Mutations in a minibinder against a Kangiella SCP-like extracellular protein

The target was an SCP-like extracellular protein from Kangiella, possibly a single domain of it. Its site combined one face of a helix with neighboring loops and strand residues.

Target sequence: MLRISLLVLLLLSIHLEAKEDSYKSCGLNDKARELAKLIVTNKDQKRPILQCSALLAEVADKKAKEMAKEGKVSHDGPGGTPDVRLMRAGYPLSLPRSVVGNNHVESVMGGATYAEEVLDYFANSYAHRIHIFGEHPFYLEQFEIGVGHAEEWYSPHIDYWVVYIAKAERLTIEYGDREPLKETKYLGVYKK

Starting binder sequence: MNFFDILMKFSYKVFEPMKEFLAKLKEKGYITPEEEKELFMKFKEKYDPLKLAIIEFVKEKMK

Co-folded model of the target and the binder:
């Protein structure tokens, strides 16, 4: 006897629609959102939670457009290193005090037309793989994603892709506390 | 250098001569700037599916 209730079918529908809608804030265009979806839903993704951040998507879109305009794939650009660039954009970046280096958040590439190609490239590059899939204890704790894509047909690589995956500090504003920023703690761990 | 690095570098070397050829045609007045872009994008439309097919073939062999 078929006993699947209308409520169960309705809940499954809501779940599927919510999942599809949840990628809208991961990127500012369809290609960026497609890549974000592939990263979040990949069977090799180690993170139990990886959710969209509209702010990360905005910074990723801007970075992708900058790379397309320059015709150059790199972590370099206006606003400093990738870590600093996120903080200057207002992202409350959380990093352990022991961390060293200046990029814990950004994976970039160019020359792939399709999101699947980008994912394949990242999966076969160790440094990208551990960041994209959370295959290291440090990266595993990052739970927010934003993706950018830009196209300039005349540029050397044509398609330019940016993935931010990062951990946000959860700010607690207590009565009488007017210094909310954990970024002061990050400034104490930055390598200059 | 892995397969994907090789393929990306090869794709660049495929696209750059085509851009140079179309830019020459435009410079000589055979095509407009709009036609230059259109013809490049038609070329890319033929190349990209071939590239994807090669990727899928190699991925299957890497399993």

One part of the site, from target Met109 to Asn124, included Thr113 and Tyr114 in a loop and the acidic Glu117 and Asp120 on the helix. The other was the loop from Trp153 to Ile158, flanked by Glu151 and Asp159. The 63-residue binder met both parts with two helices.

All structures and outcomes here came from computational prediction, and none was measured in a laboratory. Each trial mutated the best design so far, called the template, and was judged against it.

1. Phe40→Leu + Met62→Lys was strongly disfavored by the calculation. In the template, Phe40 on helix 2 lay against target Trp153 and Ile158, while Met62, near the end of that helix, only grazed target Asn124. The variant could not be placed reliably on the target. Loss of the aromatic ring from a hydrophobic patch was the likelier cause, although neither mutation was tested alone.

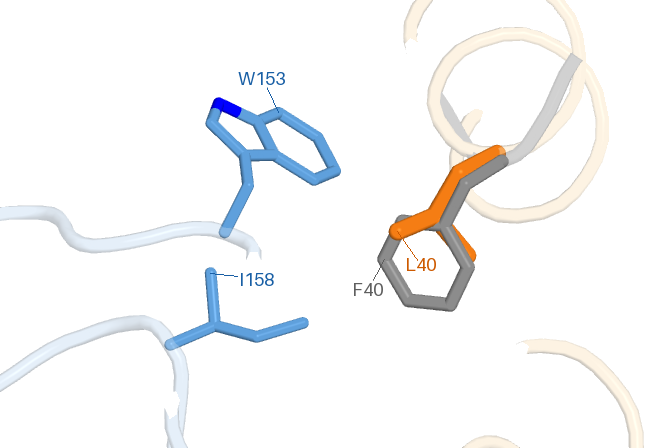
Phe40→Leu beside target Trp153 and Ile158, with the old side chain gray, the new one orange and target residues blue, as in all close-ups. Throughout, dashed lines are the polar contacts of just the one model drawn; the discussion ignores those that don't recur across predictions.

2. Lys51→Tyr had a large negative predicted effect. Lys51 on helix 2 had formed a salt bridge with target Glu117, which the uncharged tyrosine hardly reached. Elsewhere, binder Asn2, Phe4 and Tyr12 lost contacts with target Asn124, Tyr121 and Pro156, respectively, although binder Lys19 gained a hydrogen bond to the target Trp153 backbone. The charge pair may therefore have helped to seat the whole binder.

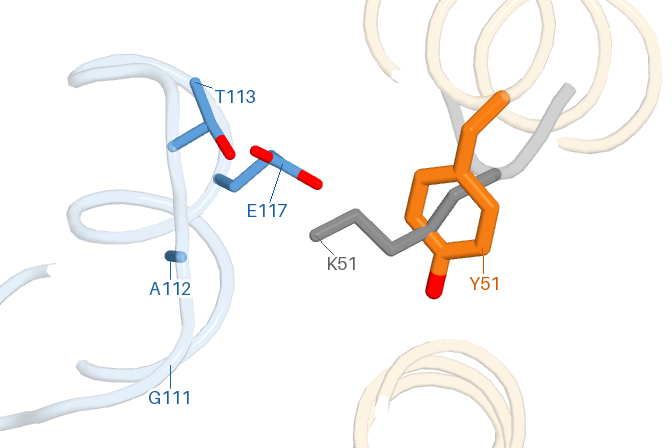
Lys51→Tyr with target Gly111, Ala112, Thr113 and Glu117.

3. Phe15→Ala was predicted to diminish binding sharply. The ring of Phe15, on helix 1, had rested on target Ile158, and with alanine there no dependable binding arrangement emerged. A methyl group was probably too small to cover the isoleucine, and it may also have left a gap between the binder's helices.

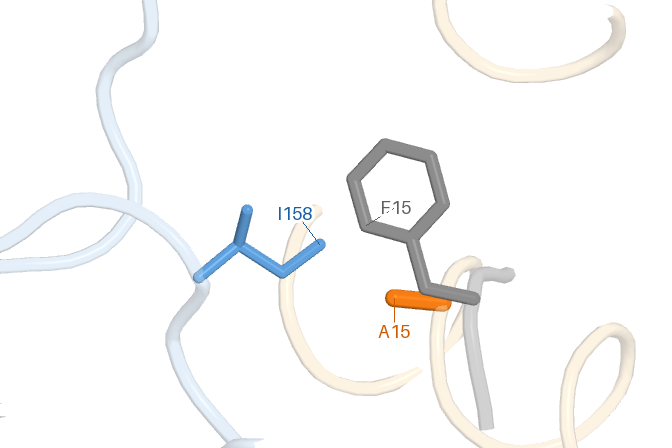
Phe15→Ala with target Ile158.

4. Tyr12→Gln + Lys44→Arg was predicted to be neutral and was not retained. On helix 1, Gln12 replaced the tyrosine's packing against target Pro156 with a hydrogen bond to that residue's backbone. On helix 2, Lys44 had hydrogen-bonded to target Thr113, leaned on Ile158 and paired with Asp159. Arg44 kept only the Asp159 salt bridge and added another to target Glu151, but approached the like charge of target Lys31. Binder Lys19 also gained a hydrogen bond to the target Trp153 backbone. Gains and losses appeared to balance.

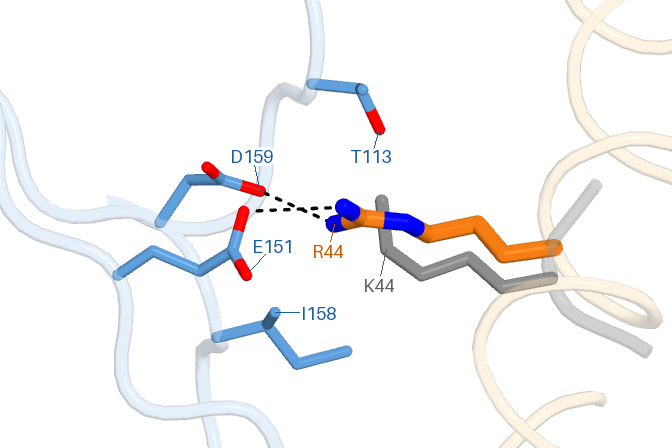
Lys44→Arg with target Thr113, Glu151, Ile158 and Asp159.

5. Asn2→Trp was predicted to be deleterious. Asn2, in the binder's N-terminal loop, had hydrogen-bonded to the backbone of target Asn124, whereas tryptophan found no lasting partner. Binder Met1 settled against Asn124 instead, while Phe4 and Met8 lost their contacts with target Tyr121 and Gly111. A small polar side chain seemed to suit this edge of the interface better than a bulky ring.

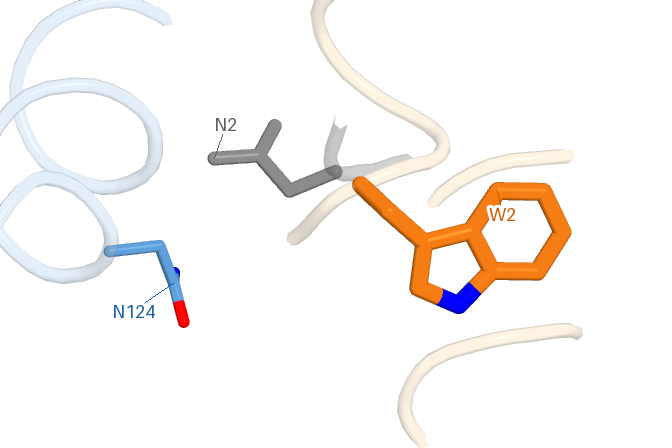
Asn2→Trp with target Asn124.

6. For Asn2→Asp + Lys44→Arg, the predicted effect was negative. Asp2 only brushed target Asn124, and the backbone hydrogen bond was gone, plausibly because a carboxylate cannot donate one as an amide can. Arg44 again paired with target Glu151 and Asp159 near target Lys31, losing the Thr113 bond but this time staying against Ile158. Since Arg44 had been tolerated in trial 4, Asp2 was the more probable cause, though it was not isolated.

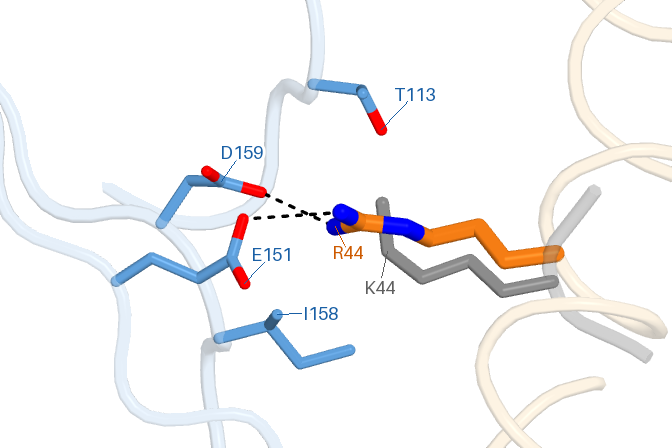
Lys44→Arg among target Thr113, Glu151, Ile158 and Asp159.

7. Leu52→Met was predicted to boost binding. Leu52 on helix 2 had contacted target Tyr114, and methionine preserved that contact while extending to Glu117. Its longer, unbranched side chain presumably followed the surface between the tyrosine ring and the glutamate's nonpolar stem more closely. This variant became the template.

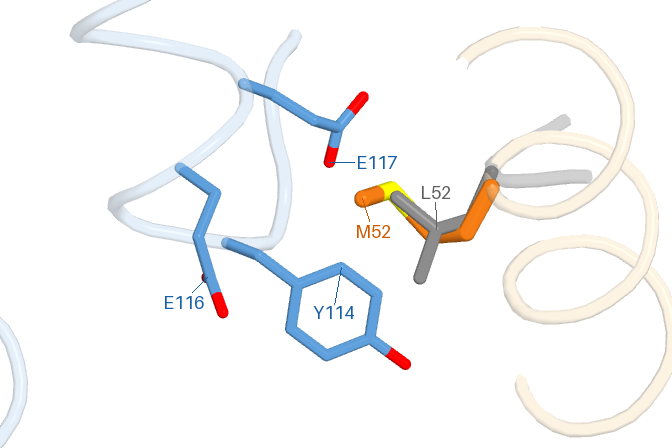
Leu52→Met with target Tyr114, Glu116 and Glu117.

8. Glu16→Tyr + Lys44→Tyr was predicted to be highly deleterious, and the calculation gave no trustworthy placement of the binder. Glu16 on helix 1 had made only marginal contact with target Pro156, whereas Lys44 had linked both parts of the site through target Thr113, Ile158 and Asp159. A rigid, neutral ring could not reproduce the lysine's salt bridge, which pointed to position 44 without excluding an effect of Tyr16.

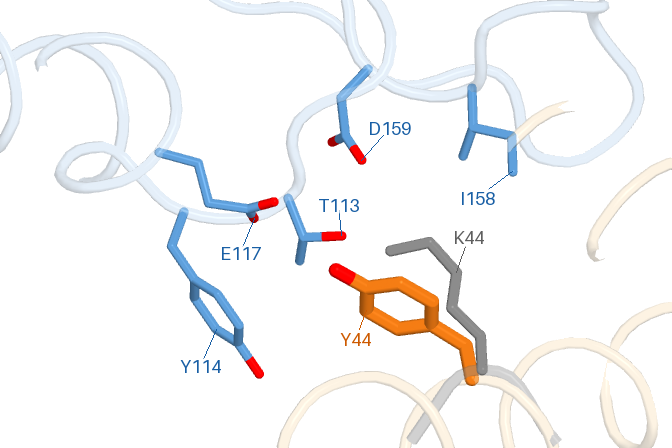
Lys44→Tyr, overlaid on the earlier design's pose, with target Thr113, Tyr114, Glu117, Ile158 and Asp159.

9. Lys19→Gln was disfavored by the calculation. Lys19 on helix 1 had lain along target Tyr154 and Ile158 and hydrogen-bonded to the Ser155 backbone. Glutamine kept the Tyr154 and Ser155 contacts and added a bond to the Trp153 backbone, but no longer reached Ile158. Binder Met8 gained packing against target Met109 and Tyr121. These additions apparently did not make up for the lost length or positive charge.

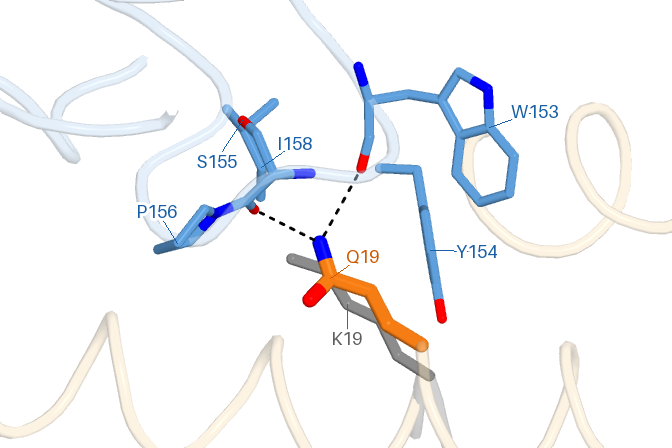
Lys19→Gln with target Trp153, Tyr154, Ser155, Pro156 and Ile158.

10. Asp5→Glu + Lys19→Arg was predicted to be beneficial. Position 5 on helix 1 merely skimmed target Tyr121 before and after. Arg19 gave up target Ile158 but stayed against Tyr154 and hydrogen-bonded to the backbone of Pro156 as well as Ser155, while binder Tyr12 gained contact with target His157. A guanidinium group can span neighboring backbone carbonyls, making arginine the more plausible contributor, although this trial did not separate the mutations. Both joined Met52 in the template.

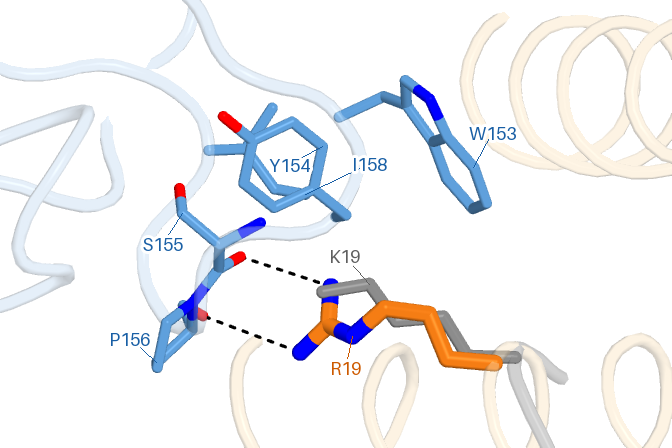
Lys19→Arg with target Trp153, Tyr154, Ser155, Pro156 and Ile158.

11. Met41→Glu + Glu45→Ala left predicted binding about the same, and the template was kept. Both positions were on helix 2. Met41 had touched target Glu151 and Trp153 only lightly, and Glu41 made no persistent contact, nor did position 45 in either form. Their peripheral location probably explained the tolerance.

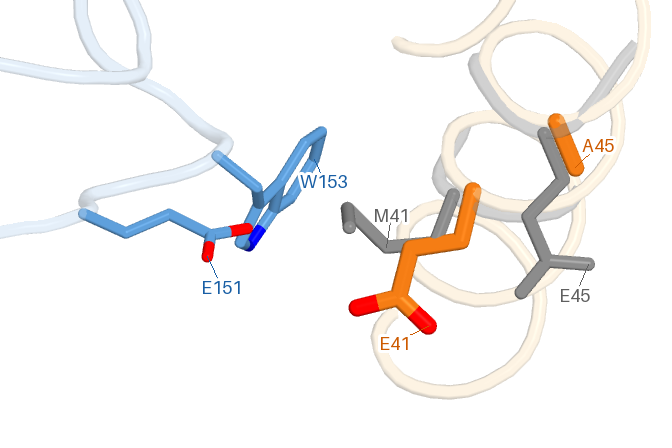
Met41→Glu + Glu45→Ala with target Glu151 and Trp153.

12. Tyr12→Leu + Glu36→Asp was predicted to diminish binding. The direct contacts did not explain this: Leu12 still met target Pro156 and His157, and Asp36 on helix 2 still met target Trp153. However, binder Met8 lost target Ala112, and binder Arg19 lost its bond to the Pro156 backbone. The smaller side chains may have altered how the binder sat on the loop.

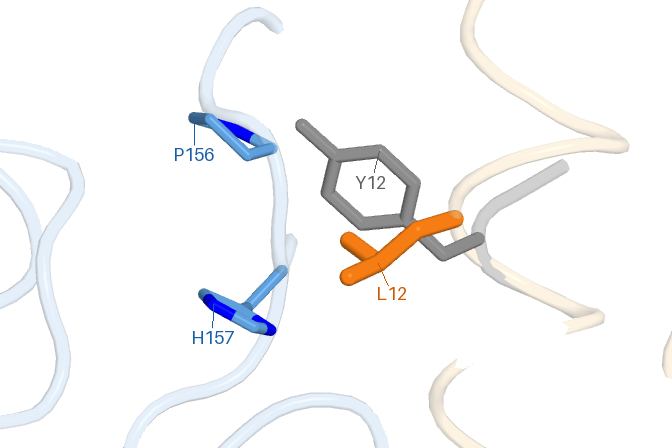
Tyr12→Leu with target Pro156 and His157.

13. Arg19→Gln had a negative predicted effect. Glutamine hydrogen-bonded to the backbone of target Trp153 and Ser155 but lacked the arginine's Pro156 bond and its packing against Tyr154. Binder Met8 picked up target Met109. Together with trial 9, this suggested that the loop preferred a long, positively charged donor to a shorter, neutral one.

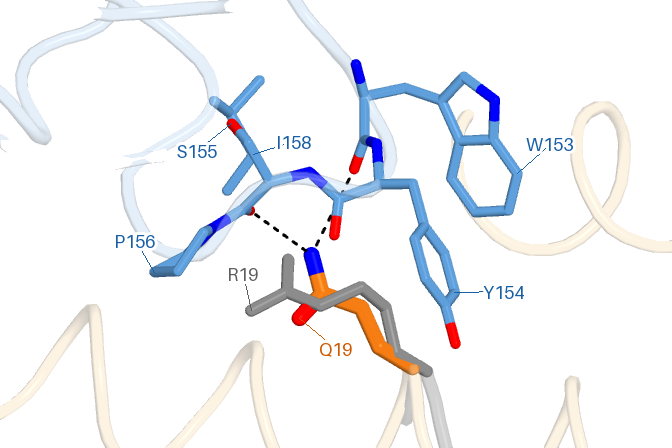
Arg19→Gln with target Trp153, Tyr154, Ser155, Pro156 and Ile158.

14. Phe4→Tyr + Arg19→Lys was disfavored by the calculation. Tyr4 on helix 1 covered target Asp120, Tyr121 and Asn124, as phenylalanine had. Lys19 remained against target Tyr154 and bonded to the Tyr154 and Ser155 backbone, but not to Pro156. Binder Met8 shifted from target Gly111 and Ala112 to Tyr121, and binder Tyr12 lost target His157. The result was consistent with an advantage for arginine, although the added hydroxyl at position 4 could also have mattered.

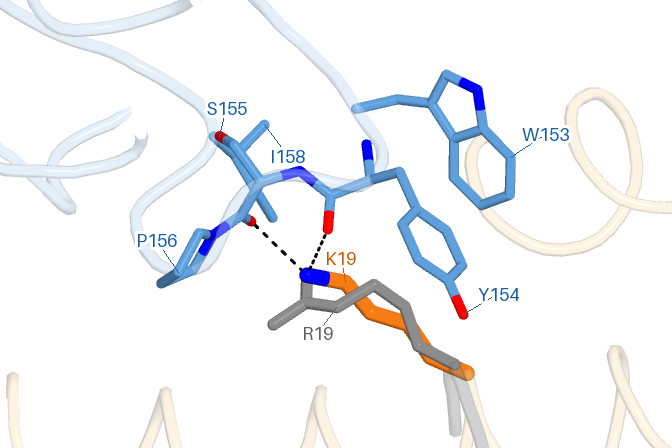
Arg19→Lys with target Trp153, Tyr154, Ser155, Pro156 and Ile158.

15. Glu16→Gln was neutral in the calculation and was not carried forward. Neither side chain held a stable contact with the target, so the negative charge at this helix 1 position appeared dispensable.

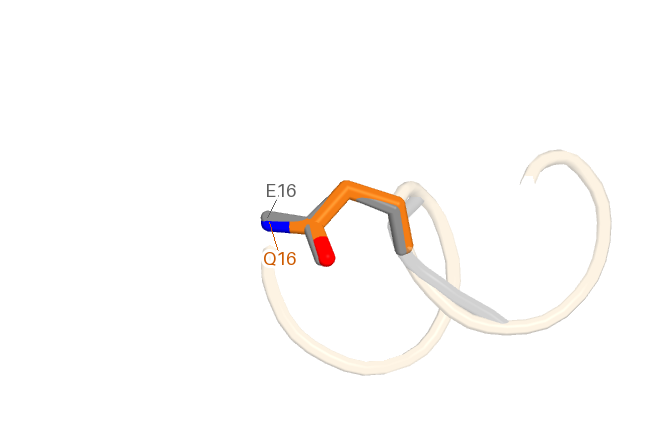
Glu16→Gln, with no target residue near enough to be drawn.

16. With Arg19→Gln + Phe40→Met, the predicted effect was strongly negative. Of the arginine's contacts, Gln19 retained only the bond to the target Ser155 backbone, and Met40 reached target Trp153 but not Ile158. Binder Glu36 and Ile55 lost target Trp153 and Glu117, respectively. Binder Met8 moved from target Gly111 to Met109 and Tyr121, and the backbone of binder Pro33 gained a hydrogen bond to target Tyr154. The penalty exceeded that of Arg19→Gln alone, implying, in line with trial 1, that the ring of Phe40 mattered.

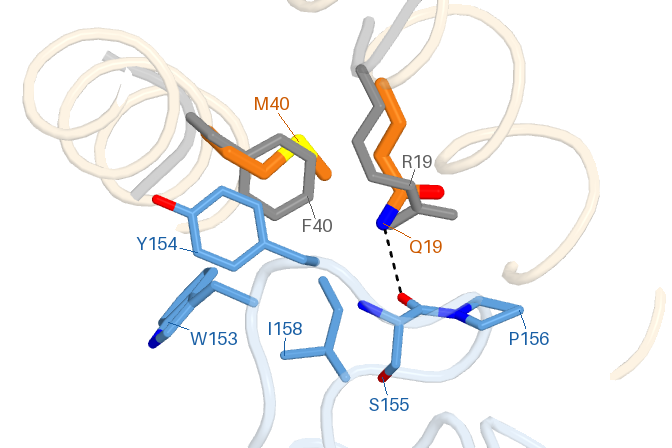
Arg19→Gln + Phe40→Met with target Trp153, Tyr154, Ser155, Pro156 and Ile158.

17. Phe4→Trp + Ile55→Arg produced no appreciable change in predicted binding and was not adopted. Trp4 stayed against target Asp120 and Asn124, exchanging the Tyr121 contact for a hydrogen bond to Asp120. On helix 2, Ile55 had rested on target Glu117, whereas Arg55 lay against Glu116, bonded to its backbone and formed a salt bridge with Asp120. The new polar interactions may simply have offset the lost packing.

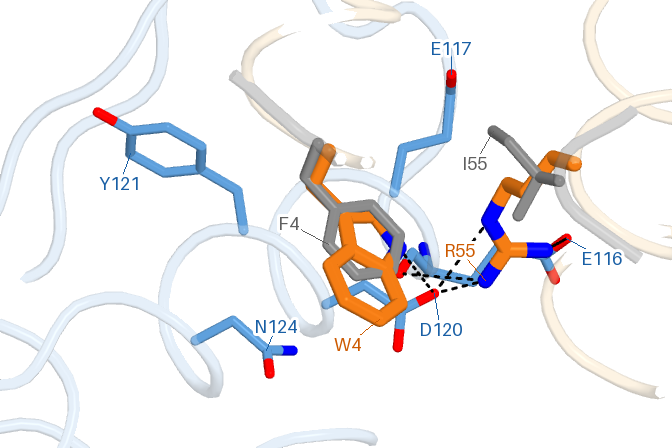
Phe4→Trp + Ile55→Arg with target Glu116, Glu117, Asp120, Tyr121 and Asn124.

The best design overall was the template from trial 10, carrying Asp5→Glu + Lys19→Arg + Leu52→Met. The calculation strongly favored it over the starting binder, and its interface was predicted with confidence.

Final binder sequence: MNFFEILMKFSYKVFEPMREFLAKLKEKGYITPEEEKELFMKFKEKYDPLKMAIIEFVKEKMK

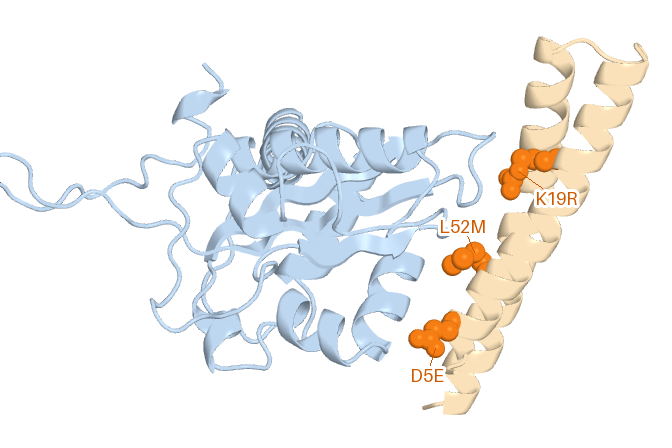
The final complex, with the target pale blue, the binder pale orange and the side chains that differ from the start as orange spheres.

Against the target's Trp153 to Ile158 loop, the predictions favored phenylalanine at binder positions 15 and 40 to cover Ile158 and Trp153, and a long cationic donor at 19, preferably arginine, to engage the backbone. They also favored positive charges facing the target's acids: lysine or arginine at 44 for Asp159, and lysine at 51 for Glu117. Methionine was preferred to leucine at 52, against target Tyr114 and Glu117, and asparagine was the best residue tried at 2, beside the target Asn124 backbone.

The predictions argued against removing the ring at binder position 15 or 40, placing glutamine at 19, or substituting tyrosine at 51 and probably 44. Mutations at peripheral positions 41 and 45, and glutamine at 16, were tolerated without gain, and new hydrogen bonds did not reliably improve predicted binding when they came at the cost of existing packing or charge.